A methionine lay at the heart of the site, its greasy side chain set on a helical face studded with charged residues. The target was a four helix bundle protein from Endozoicomonas, or possibly one domain of it, and the binder was an antibody Fv. Every structure and binding outcome here was computed, not measured.

Target: MSNYKDLLVWQMSIELVKDIYRLIPKLPDSERYNLSDQMKRSAVSVPSNIAECAGRGSNKDYLRFLYIARGSLRELETQLIIIGELEFYKPVALLEKVNTLSKMLAGLVNAIKYAA

Starting design: VH: DVQLQESGPSLVKPSQTLSLTCSVTGDSITNKYWSWIRKFPGNRLEYMGYVSSSGSTYYNPSLKSRISITRDTSKNQYYLDLNSVTTEDTATYYCANLQDGYWGQGTLVTVSA VL: DIVLTQSPATLSVTPGNSVSLSCRASQSVNRFLHWYQQKSHESPRLLIKYASELASGIPSRFSGSGSGTDFTLSINSVETEDFGMYFCQQNLKINTTFGGGTKLEIK

Numbering runs sequentially along each chain. Binder residues are labelled VH or VL, and unlabelled residues are the target's. At the start, VH Y33 rested against that methionine, M12, while CDR-H2 serines hydrogen-bonded to E15 and K18, and VH K32 paired with E96. CDR-L3 ran along D6, L7 and L8, and CDR-L1 covered M104, L108 and A111.

VH T30H with VH N31L was predicted to have no real effect on binding. The CDR-H1 threonine had only grazed K97, and the histidine made no lasting contact, while the leucine lay against A93 as the asparagine had. The VH K32 salt bridge to E96 disappeared without evident cost. The starting design remained the running best.

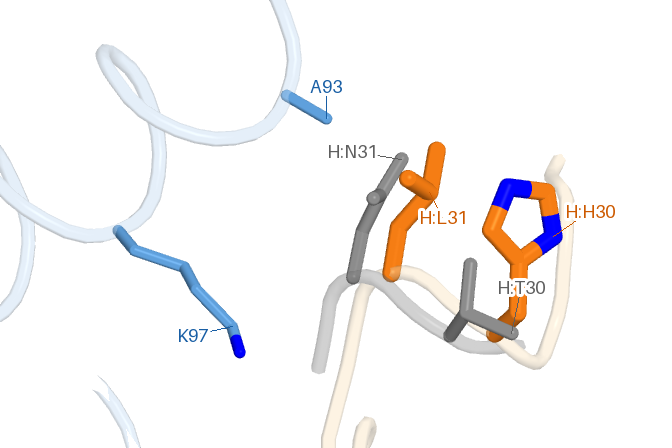
VH T30H and VH N31L near A93 and K97, with old side chains gray, new ones orange and target residues blue. Here and below, any dashes link polar atoms that lie close in one sampled model; some don't hold up in repeat predictions, and the text doesn't count them.

For VL N30A with VL I94R, the computed effect on binding was favorable. In CDR-L3, the arginine kept the isoleucine's backbone hydrogen bond to D6 and its packing against D6 and Q11, and added a salt bridge to D6. The alanine traded packing on A111 for faint contact with G107, L108 and A111. The charge pair was a plausible contributor, though neither substitution was isolated. Both were carried forward.

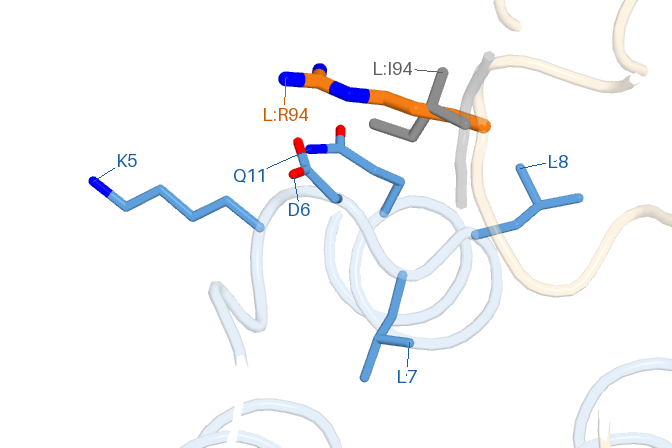
VL I94R beside D6, L8 and Q11.

The sequence containing VH Y33F and VL F32W bound about as tightly as the running best in the model. Without its hydroxyl, the VH ring lost a hydrogen bond to the Q11 backbone but met L8 as well as M12 and E15. The larger VL ring found only the same partners, M104 and L108. Neither was kept.

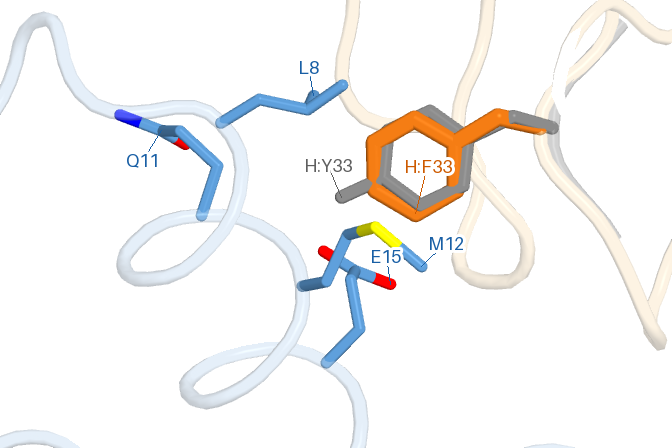
VH Y33F among L8, Q11, M12 and E15.

Introducing VH K32Y and VL R94N sharply lowered predicted affinity. The tyrosine leaned on K97 and replaced the E96 salt bridge with a hydrogen bond. The shorter asparagine held the backbone bond to D6 but gave up the arginine's charge pair and packing. Either loss could have mattered, and the variant was dropped.

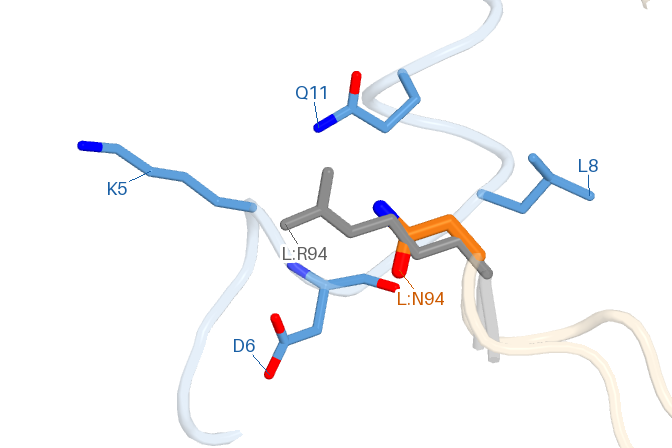
VL R94N near D6 and Q11.

The variant with VH Y50W, VH S52G and VL L92V was expected to bind on par with the running best. Tryptophan pressed more fully against Q11, but glycine lost the serine's hydrogen bond to E15, and valine no longer reached L7. VH S53 and VH S56 found new bonds to D19 and E15, while the VL R94 salt bridge lapsed. Gains and losses perhaps cancelled, and nothing was retained.

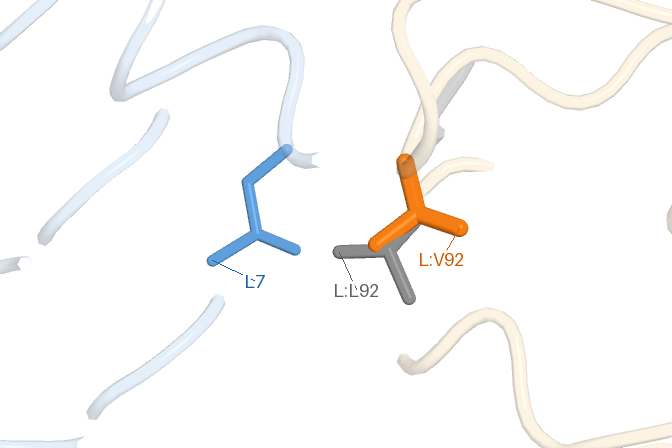
VL L92V next to L7.

VH S52G paired with VL A30I was unfavorable for predicted binding. Isoleucine settled against L108 and A111, but glycine left E15 altogether. VH S56 switched from K18 to E15, and the VL R94 salt bridge was lost. The extra hydrophobic contact apparently did not offset these disturbances, so the running best stood.

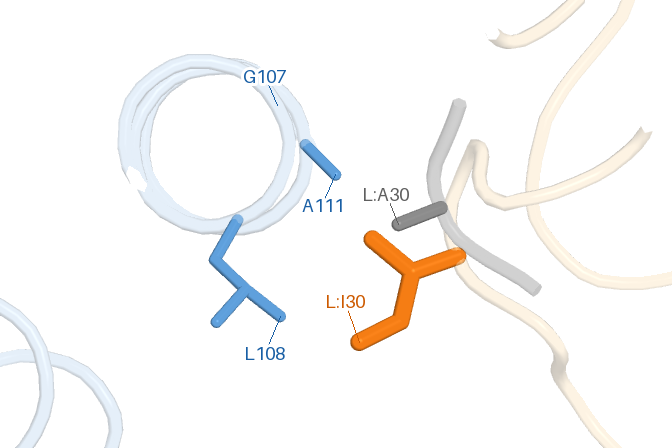
VL A30I facing G107, L108 and A111.

The modelled effect of VL A30D with VL R94A was weaker binding. Aspartate put a charge against the nonpolar L108 and A111, usually a costly arrangement, and alanine kept only the backbone bond to D6. Across the interface, VH S53 and VH S54 lost hydrogen bonds to E15, although VH S56 gained one. The pair was discarded.

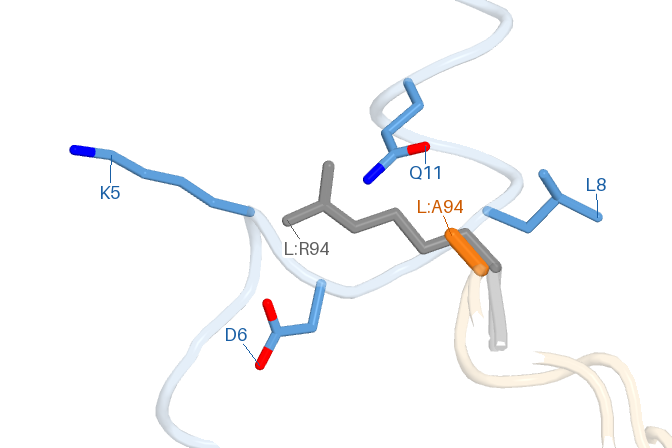
VL R94A near D6 and Q11.

The sequence containing VH Y33F and VL L92Y was predicted to bind more tightly. Phenylalanine again exchanged the Q11 backbone bond for contact with L8. Tyrosine preserved the leucine's contact with L7 and its backbone bond to L8, and extended to L108. An aromatic ring spanning two leucines probably helped, though the substitutions may have acted together. This became the running best.

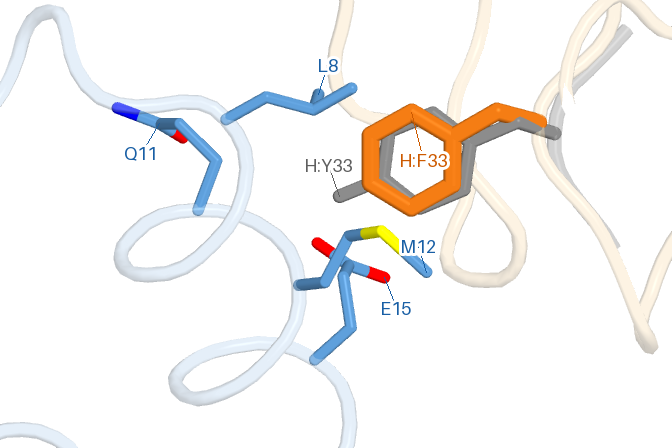
VH Y33F with L8, Q11, M12 and E15.

Introducing VH S52A, VL Y50S and VL Y92F left computed affinity about the same. Alanine still touched E15 without hydrogen-bonding to it, and the CDR-L2 serine fell short of M104. Phenylalanine reproduced the tyrosine's contacts with L7 and L108, suggesting that the hydroxyl was dispensable. VL K49 also ceased to crowd the like-charged K103. None was adopted.

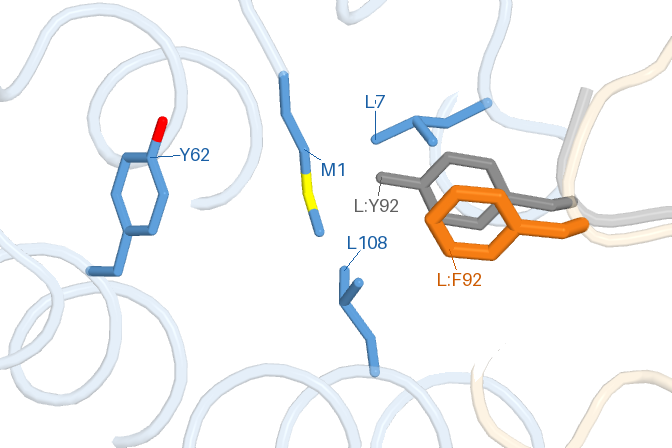
VL Y92F between L7 and L108.

The VH S54V and VL Y50F variant was expected to bind far more weakly than the running best. Valine kept the backbone bond to E15 but replaced the serine's side-chain hydrogen bonds to E15 and K18 with mere packing, plausibly leaving those charges poorly satisfied. The VL phenylalanine touched K103 as well as M104, while VH F33 slipped off L8. Both were set aside.

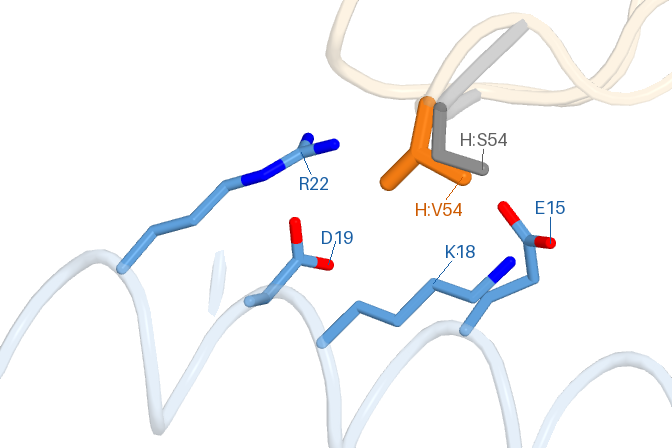
VH S54V beside E15 and K18.

VH S53M with VH Q99R was strongly unfavorable in the prediction. Methionine lay against E15 and K97, bonding to E15 only through its backbone. In CDR-H3, arginine abandoned the glutamine's contact with M12 and hydrogen-bonded to T100, and VH F33 lost L8. Poorer coverage of the hydrophobic center may have been responsible, or added positive charge near the target's lysines. Neither was kept.

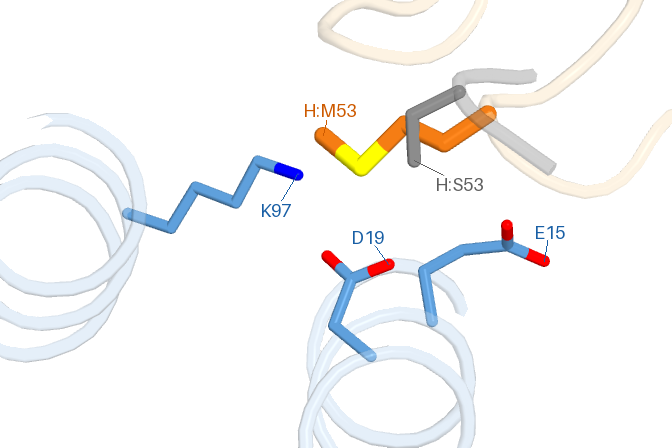
VH S53M near E15, D19 and K97.

For the two reversions VL Y92L and VL R94I, the predicted effect was essentially null. Leucine lost L108, and isoleucine lost the D6 salt bridge but nestled against D6, L8 and Q11. The contacts did not clearly explain why undoing parts of earlier gains cost so little, but packing seemed able to stand in for charge at VL 94. The running best was unchanged.

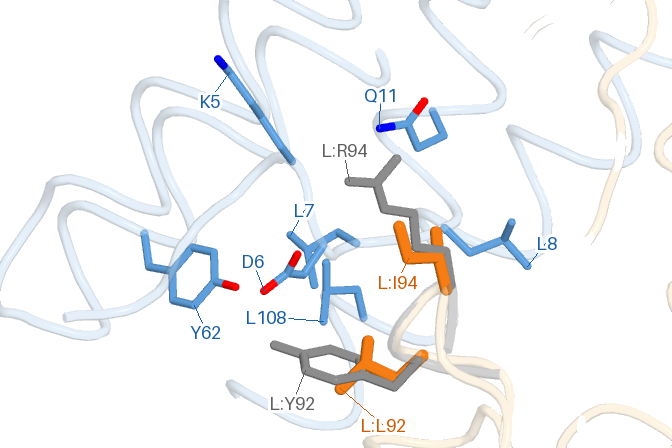
VL R94I and VL Y92L with D6, L7, L8, Q11 and L108.

The sequence containing VH S56D and VL Y50F bound with similar tightness in the model. Aspartate turned a hydrogen bond to K18 into a salt bridge but sat near E15, so attraction and repulsion may have balanced. Phenylalanine again met K103 and M104. Its tolerance here pointed to VH S54V as the likelier cause of the earlier drop. The variant was not adopted.

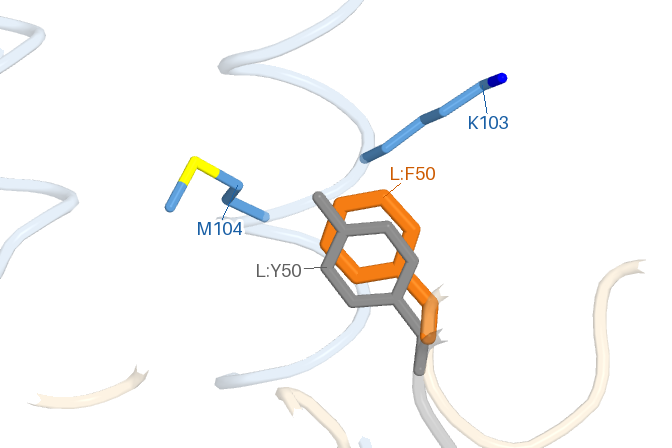
VL Y50F against K103 and M104.

Introducing VH S52Y, VL K49R and VL K93R greatly reduced predicted affinity. Tyrosine reached D19 and K97, but its position no longer hydrogen-bonded to E15, and VH S53 and VH S54 lost bonds to E15 too. The bulky ring may have displaced the loop. VL R93 gained a salt bridge to D6, while the framework's VL R49 still faced the like-charged K103. All were dropped.

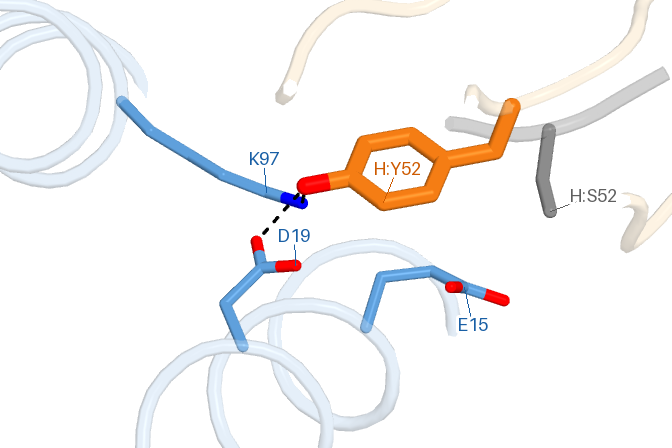
VH S52Y among E15, D19 and K97.

The VH Y50S and VL R94N variant was expected to bind much more weakly than the running best. Serine lost the tyrosine's light touch on L8 and Q11. Asparagine hydrogen-bonded to Q11 but held D6 only through the backbone. VH F33 lost L8, VL Y92 lost L108 and VL K93 lost D6, suggesting a general loosening. This pair was also discarded.

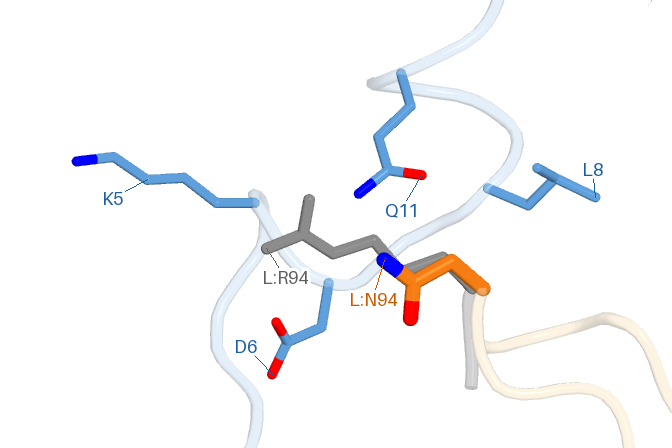
VL R94N near D6, L8 and Q11.

VH S53D, VH Q99E and VL F32S together were favorable for predicted binding. Aspartate exchanged a hydrogen bond to E15 for a salt bridge to K97, despite lying near the acidic E15 and D19. Glutamate stayed against M12. Serine gave up M104 and L108, and the VL R94 salt bridge lapsed. The K97 pairing may have outweighed these costs, but no substitution was isolated. All were carried forward.

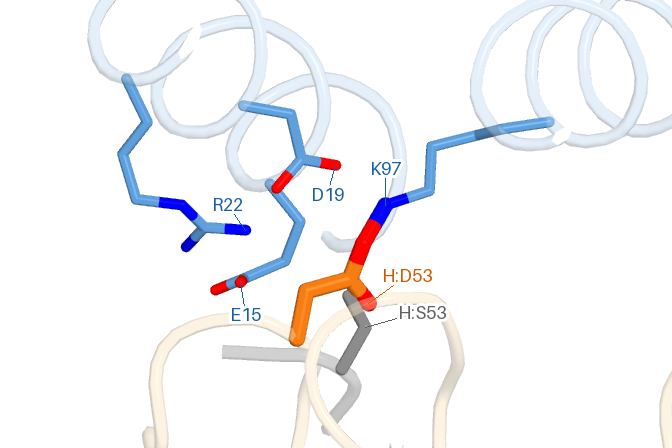
VH S53D with E15, D19, R22 and K97.

That variant was the overall best, with a confidently modelled interface and far stronger predicted binding than the start. It carried VH Y33F, VH S53D, VH Q99E, VL N30A, VL F32S, VL L92Y and VL I94R.

Final design: VH: DVQLQESGPSLVKPSQTLSLTCSVTGDSITNKFWSWIRKFPGNRLEYMGYVSDSGSTYYNPSLKSRISITRDTSKNQYYLDLNSVTTEDTATYYCANLEDGYWGQGTLVTVSA VL: DIVLTQSPATLSVTPGNSVSLSCRASQSVARSLHWYQQKSHESPRLLIKYASELASGIPSRFSGSGSGTDFTLSINSVETEDFGMYFCQQNYKRNTTFGGGTKLEIK

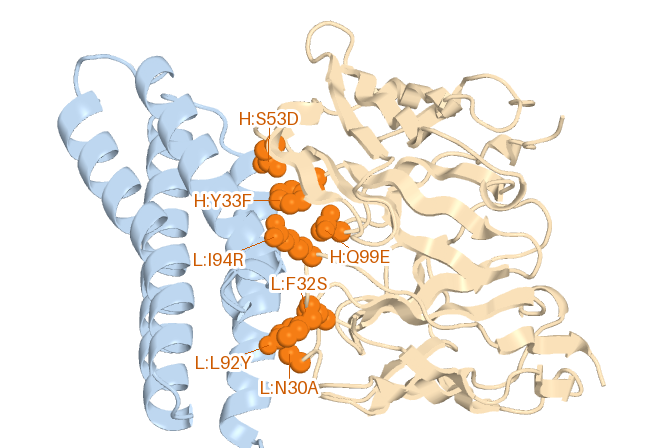
The final complex, with the target pale blue, the binder pale orange and side chains that differ from the start as orange spheres.

The predictions favored a covered hydrophobic center with polar partners around it, although every substitution was judged in combination. An aromatic ring at VH 33 suited L8 and M12, with glutamine or glutamate at VH 99 also meeting M12. VL 92 suited an aromatic ring spanning L7 and L108, though leucine was tolerated. Beside the CDR-L3 backbone bonds to D6 and L8, VL 94 did best with arginine or isoleucine, both able to lie against D6 and Q11. Around E15 and K18, the models preferred a small residue at VH 52 and serine at VH 54, with aspartate at VH 53 reaching K97 and lysine at VH 32 pairing with E96.

The predictions argued for caution with tyrosine at VH 52, hydrophobic residues at VH 53 or VH 54, arginine at VH 99, asparagine or alanine at VL 94, and isoleucine or aspartate in place of alanine at VL 30. New contacts generally did not pay when the CDR-H2 hydrogen bonds to E15 and K18 were broadly disrupted.